Student: Which surface of the target, an SH3 domain-containing protein from Streptomyces, does this minibinder cover?

The target: MHLTRRLFTTAAAFVLATALSTAPPAAAAPTASAPCTSMWKAAHKVAVRKPAGNEGPVATTASPLVRYLRRGEKVRSCVVAIGRGGRSAYQECGGGSQWRIVLGGQVPARCLKRARP

The starting binder: LEGLLASPEATPEARERYIERLAAMSEEEQDRYFKEELDEAARNGITPDDPENVIAFYKRLAREYAEARQQ

In silico complex, binder last:
Amino acid sequence: MHLTRRLFTTAAAFVLATALSTAPPAAAAPTASAPCTSMWKAAHKVAVRKPAGNEGPVATTASPLVRYLRRGEKVRSCVVAIGRGGRSAYQECGGGSQWRIVLGGQVPARCLKRARP
Amino acid sequence: LEGLLASPEATPEARERYIERLAAMSEEEQDRYFKEELDEAARNGITPDDPENVIAFYKRLAREYAEARQQ
């Protein structure tokens, strides 16, 4: 069996050469396809920002814009970047310095609410 | 870091390499590796919501990976 460097992808895709992929593949499989299942919903349009290479690992309100979340848009996240105030502080959504890490970048955590998966 | 505490946009290839690396470790080595990864993340302000859950998940995947390679 040579399901080496593509285990996640191959296992998710087709359990290929063993030809068991067309049968009931998931019955015995572990439950989690990914470690993060927590969903968050944007209360209003909010920027997703990514720290530039000359910035620390926590976003600021001046960090490069990647995209916007629309009001009501859901994103998956299980990690936060905790700013220490100063440049990582934001005033939006009641203010704070904690940024939720989502696909593409970081969002002021207080602008997101826990949502159903 | 593309695995435990890396960005959620880690590529499937990066995740597979992370799993493969873990699978080559003993359980004691994995525990030390996870601790070092969490400590580095904390120094950078990066904090998982539930680190124990994520660690358990990856330990299971690494075990499954290692078993699959043995046939």
């Amino acid at each position: 069996m040579h399901l080496t460097r593509r285990l996640f992808t191959t296992a998710a895709a087709f359990v290929l050469a063993t030809a068991l992929s067309t049968a009931p593949p998931a019955a015995a499989a572990p439950t989690a396809s990914a470690p993060c299942t927590s969903m968050w919903k944007a209360a209003h349009k909010v920027a997703v920002r990514k720290p530039a290479g000359n910035e620390g690992p926590v976003a600021t309100t001046a960090s490069p814009l990647v995209r916007y979340l629309r009001r009501g848009e859901k994103v998956r996240s299980c990690v936060v970047a905790i700013g220490r105030g100063g440049r990582s502080a934001y005033q939006e959504c009641g203010g704070g310095s904690q940024w939720r890490i989502v696909l593409g970048g970081q969002v002021p955590a207080r602008c997101l609410k826990r949502a159903r998966p | 870091l593309e695995g435990l505490l890396a960005s959620p946009e880690a590529t499937p290839e990066a995740r597979e390499r992370y799993i493969e690396r873990l699978a080559a470790m003993s359980e004691e080595e994995q525990d030390r590796y996870f601790k070092e990864e969490l400590d580095e993340a904390a120094r950078n302000g990066i904090t998982p919501d539930d680190p124990e859950n994520v660690i358990a998940f990856y330990k299971r995947l690494a075990r499954e990976y290692a078993e699959a390679r043995q046939q």

Tutor: Mainly a strand edge along target C78 to I82, the neighbouring stretch from R100 to L103, and a loop around P35. Every structure and binding outcome here is computed, not measured.

Student: Taking the start as the current lead, tell me what E9P+A42G does to affinity.

Tutor: Leaves predicted affinity about unchanged. Binder position 9 gives up only glancing contacts, and 42 has no lasting partner either way.

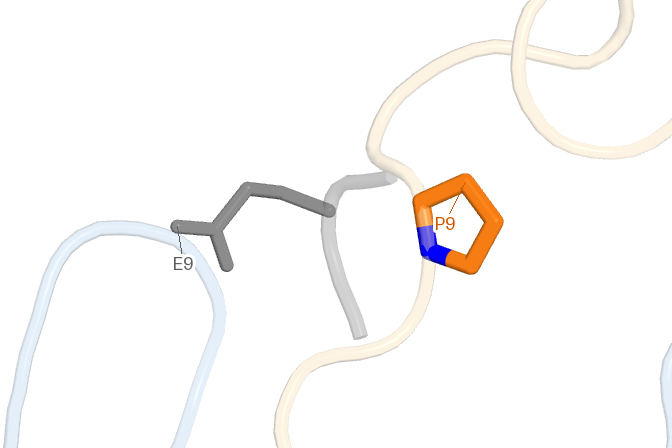
E9P, with the old binder overlaid on the new pose and no target residue near enough to draw; close-ups show old side chains gray, new ones orange and target residues blue. In every panel, a dashed line is a polar contact in that particular model; a bond that most other predictions lack is treated as absent in the text.

Student: Is G3L+T47I+D49E tolerated without loss of affinity?

Tutor: Yes, with predicted affinity much the same. Binder I47 adds packing against target I82, and E49 keeps the salt bridge to target R100. The lead stays.

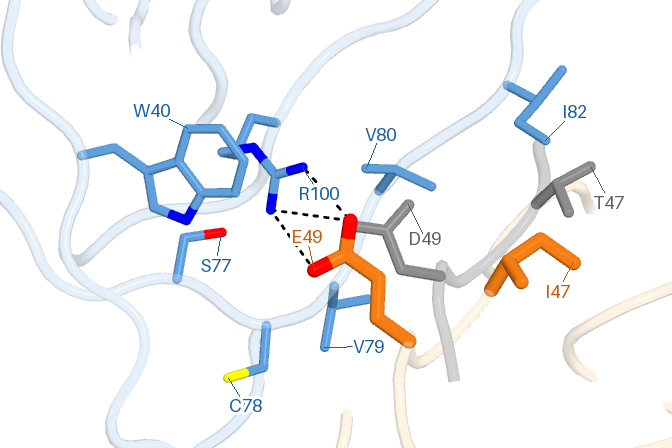
D49E+T47I with target C78, V80, I82 and R100.

Student: What does I19F+A68D+R69T do to the strength of the complex?

Tutor: Weakens it, as modelled. Binder position 19 trades target F8 for P30, and binder P8 leaves target V102. The bulkier ring may shift the pose, but no swap is isolated.

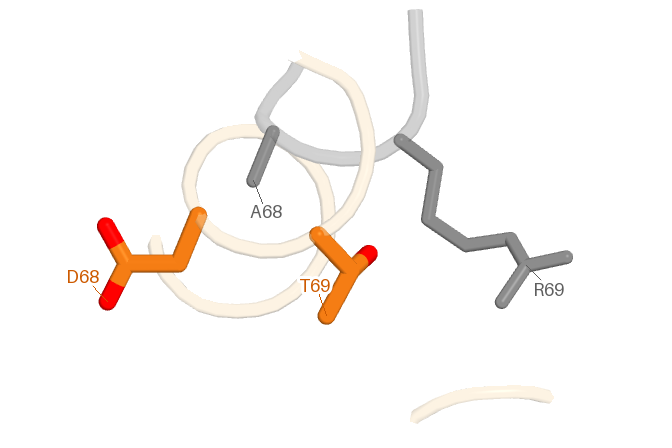
A68D+R69T, old binder overlaid on the new pose, with no target residue in range.

Student: How does T47I+E52A fare against the current lead?

Tutor: Better in the predictions, so it becomes the lead. Binder I47 keeps its backbone hydrogen bond to target V80 and adds hydrophobic packing against I82, while binder position 52 has no steady partner. That packing plausibly helps, though T47I brings no net gain with its earlier companions.

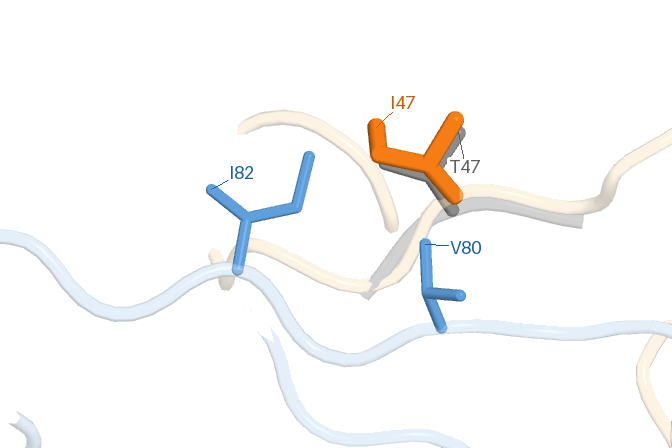
T47I with target V80 and I82.

Student: Tell me what E9L+E16P does to affinity.

Tutor: Leaves it about level, as computed. Binder position 9 exchanges a hydrogen bond to the target's G104 backbone for packing against R76 and V102, perhaps an even trade.

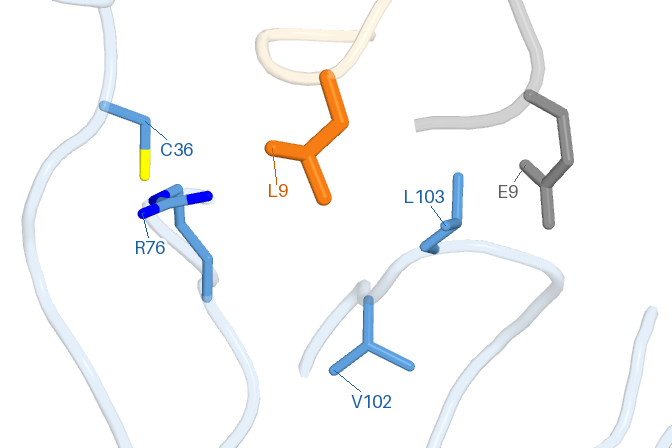
E9L with target R76, V102 and L103, old binder overlaid on the new pose.

Student: Is P8A+L61A tolerated?

Tutor: Yes, with little predicted change. Shrinking binder P8 loses its contact with target L103, while binder S7 settles against target P35, possibly compensating.

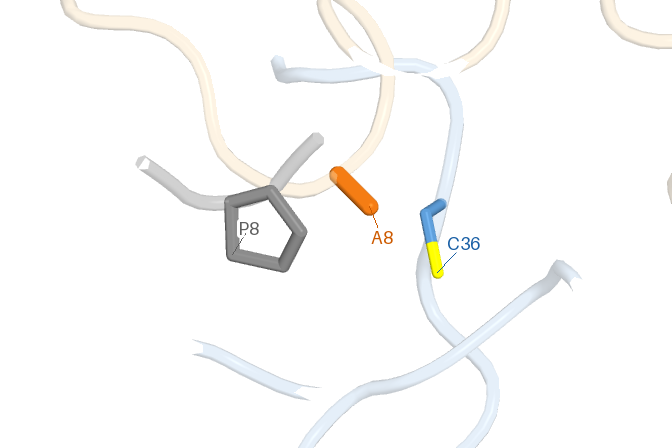
P8A with target C36, old binder overlaid on the new pose.

Student: What does E9D+G45S+P48T do to the complex's strength?

Tutor: Nothing notable is predicted. Binder D9 still bonds to target G104, and binder S45 keeps the bond to target I82, which needs only backbone atoms.

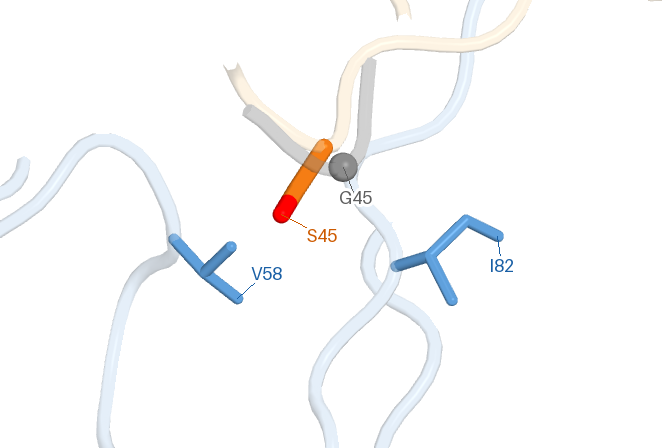
G45S with target V58 and I82.

Student: How does E9G+I47T+D49E compare with the lead?

Tutor: It is predicted to fare far worse. Binder G9 loses the bond to target G104, and binder T47 the packing against target I82, although the salt bridge survives. The losses may compound.

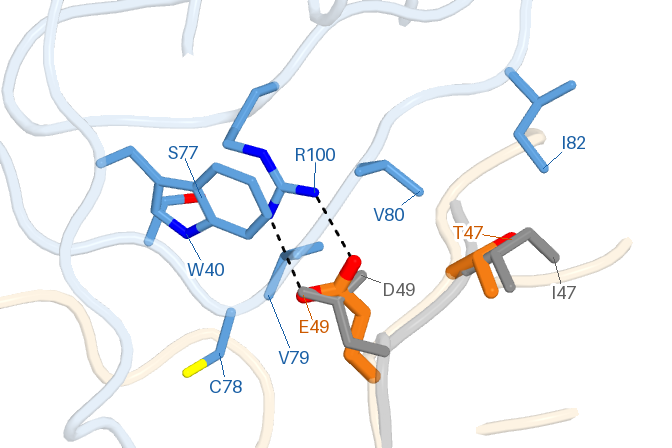
D49E+I47T with target C78, V80, I82 and R100.

Student: Tell me what E9R+I46L+I47Y does to affinity.

Tutor: Leaves expected affinity about unchanged. Binder Y47 covers target I82 as isoleucine does, suggesting that a ring also serves. Binder L46 keeps target A81 but loses I101, and binder R9 drops the bond to target G104.

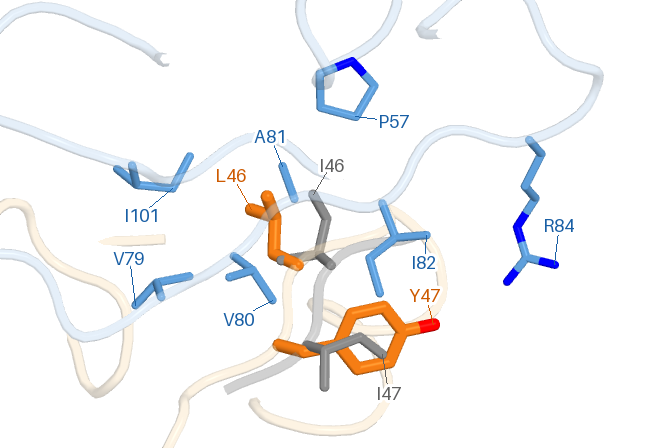
I47Y+I46L with target V80, A81, I82 and I101.

Student: Is E9Y+P48T+A68V tolerated without loss of affinity?

Tutor: Yes, and predicted affinity even improves, making this the lead. Binder Y9 replaces glutamate's bond to target G104 with one to the V102 backbone, and lies against I101, V102 and L103, a hydrophobic patch that should suit a ring. Binder T48 bonds to the target's C78 backbone, which proline only grazes. Either swap could contribute.

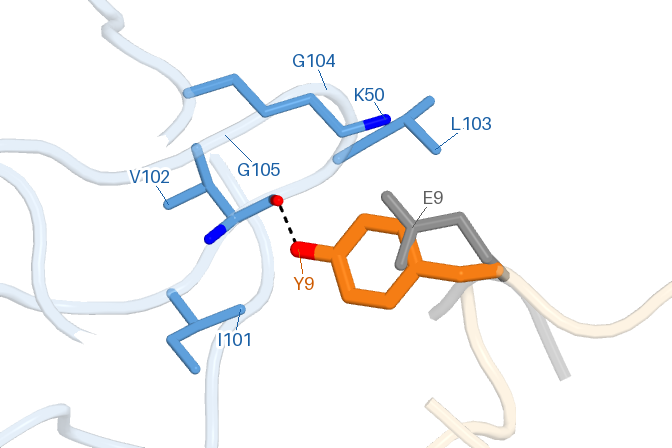
E9Y with target I101, V102, L103 and G104.

Student: What does I46S+T48I+F57R do to the complex's strength?

Tutor: Greatly weakens it in the prediction, leaving no reliable pose to inspect. In the lead, binder I46 rests against target P57, A81 and I101, and binder F57 against target S33 to P35. Polar replacements probably suit both poorly, and binder I48 lacks threonine's hydroxyl.

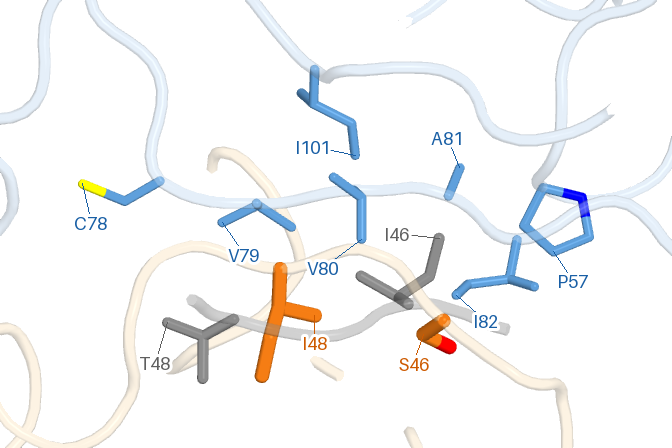
I46S+T48I overlaid on the earlier pose, with target P57, C78, A81 and I101.

Student: How does S7Y+Y9F+T48P fare against the lead?

Tutor: About equally, as modelled. Binder positions 9 and 48 lose their hydrogen bonds, but F9 still covers target I101 to L103, and binder Y7 adds target C36. The ring at 9 may matter more than its hydroxyl.

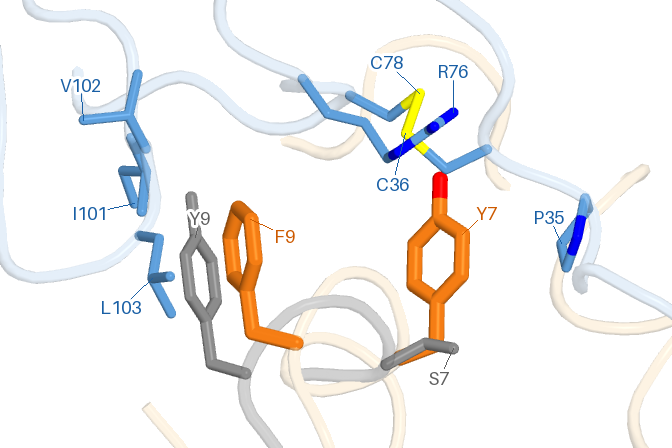
Y9F+S7Y with target P35, C36 and I101 to L103.

Student: Tell me what S7F+F57M+R60I does to affinity.

Tutor: Lowers predicted affinity sharply. Binder F7 leaves target P35, binder M57 loses target S33 and A34, and binder I60 lacks arginine's bond to the target's A32 backbone. Loosening that whole loop is a likely cause.

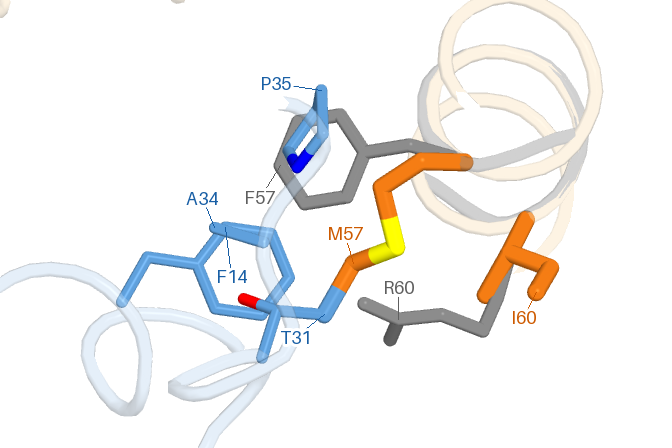
F57M+R60I with target T31, A34 and P35, old binder overlaid on the new pose.

Student: Is S7M+V54Y tolerated?

Tutor: No, much predicted affinity is lost. Neither new side chain holds target P35, which both old ones touch, and binder Y9 slips off target I101 and V102. The added bulk may displace the binder.

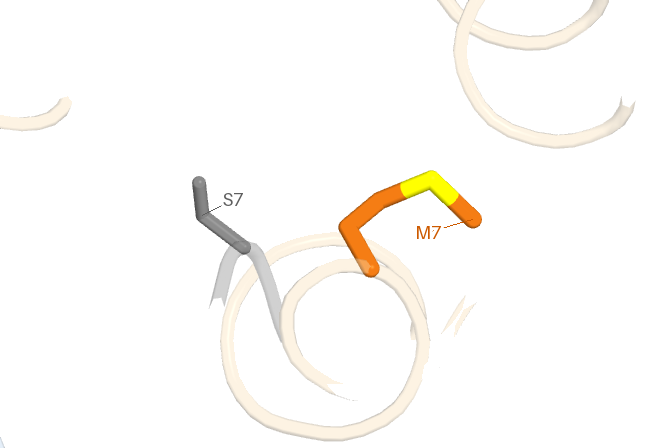
S7M, old binder overlaid on the new pose, with no target residue in range.

Student: What does Y9D+R43H+D49V do to the complex's strength?

Tutor: Weakens it severely, as computed, and the pose becomes uncertain. The binder loses its ring at 9 and the charge at 49 that pairs with target R100; either loss could be responsible.

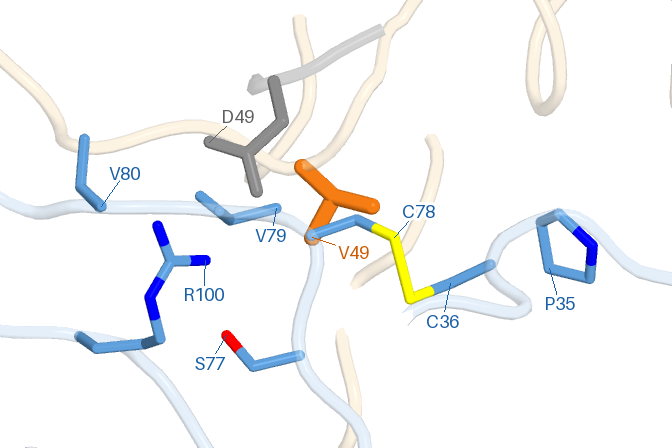
D49V overlaid on the earlier pose, with target C78 and R100.

Student: How does Y9A+N53D+R60S compare with the lead?

Tutor: Far worse, by prediction. Binder A9 merely brushes target L103, while binder positions 53 and 60 lose hydrogen bonds to the target backbone at A32, A34 and P35. Two patches seem to suffer together.

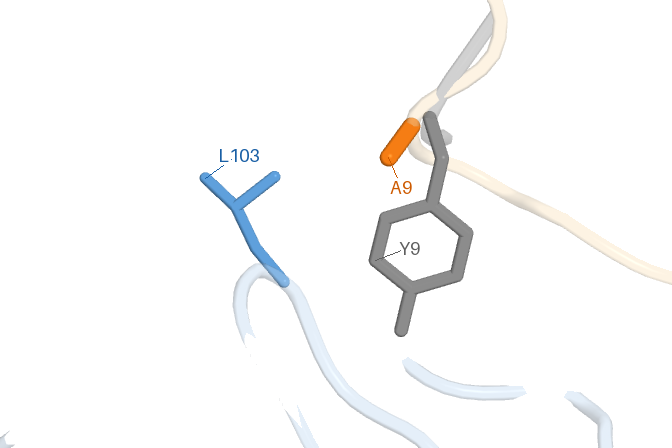
Y9A with target L103, old binder overlaid on the new pose.

Student: Tell me what I46V+R60M does to affinity.

Tutor: Lowers expected affinity steeply, with no dependable pose. Valine may underfill the space by target P57, A81 and I101, and methionine cannot replace arginine's bond to target A32.

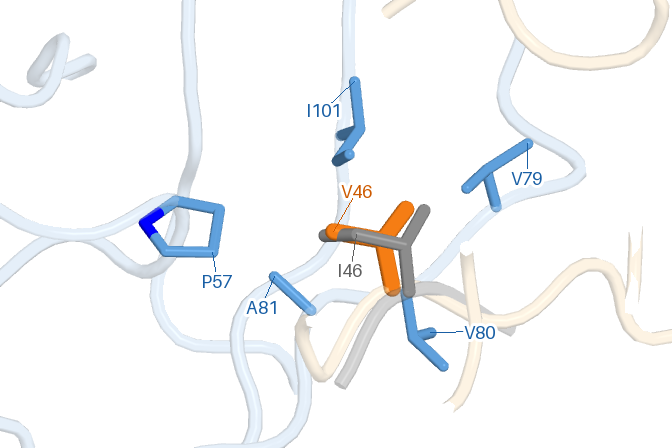
I46V overlaid on the earlier pose, with target P57, A81 and I101.

Student: Is R43W+I46M+R60Q tolerated?

Tutor: No, the predicted loss is large, and the pose is too uncertain to explain it. Binder I46 and R60 again change together, so their effects cannot be separated from each other or from replacing R43, which only grazes target R84.

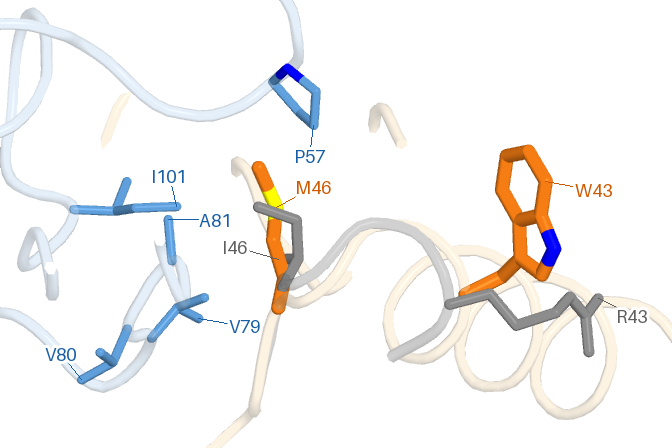
I46M+R43W with target P57, A81 and I101.

Student: What does S7M+P8F+V54Y do to the complex's strength?

Tutor: Strengthens it in the prediction, and it becomes the lead. Where binder P8 has no steady partner, F8 nestles among target C36, S77, V79, I101, V102 and L103 and makes a backbone bond to G104. Binder Y9 moves off target V102 and L103 onto K50, G104 and G105. Since S7M+V54Y alone fares far worse, P8F makes the difference here, probably by filling a largely hydrophobic hollow.

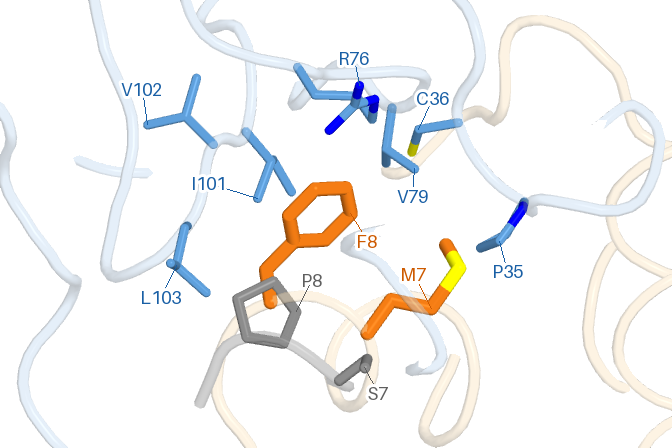
P8F+S7M with target P35, C36, V79 and I101 to L103.

Student: Which design is best overall?

Tutor: That one, carrying S7M+P8F+E9Y+T47I+P48T+E52A+V54Y+A68V. It is predicted to bind far better than the start, with a confidently modelled interface.

Its sequence: LEGLLAMFYATPEARERYIERLAAMSEEEQDRYFKEELDEAARNGIITDDPANYIAFYKRLAREYAEVRQQ

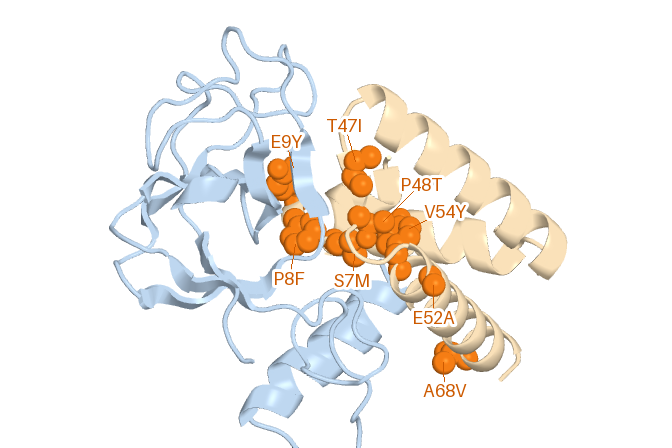
The final complex, target pale blue and binder pale orange, with side chains changed from the start as orange spheres.

Student: So what does this target want from a binder?

Tutor: The predictions favor aromatic rings at binder positions 8 and 9, against the patch around target I101. Along the target's C78 to I82 edge, they favor backbone pairing by binder residues 45 to 49, with isoleucine at 46 (leucine is tolerated in one variant), a large hydrophobic side chain at 47, and an acid at 49 facing target R100. Against the target's loop around P35, they favor binder F57, flanked by the hydrogen-bonding N53 and R60.

They argue against alanine or aspartate in place of the ring at binder position 9, serine, valine or methionine at 46, removing the charge at 49, and replacing F57 or R60. Those warnings all come from combined swaps, so each one's individual cost remains uncertain.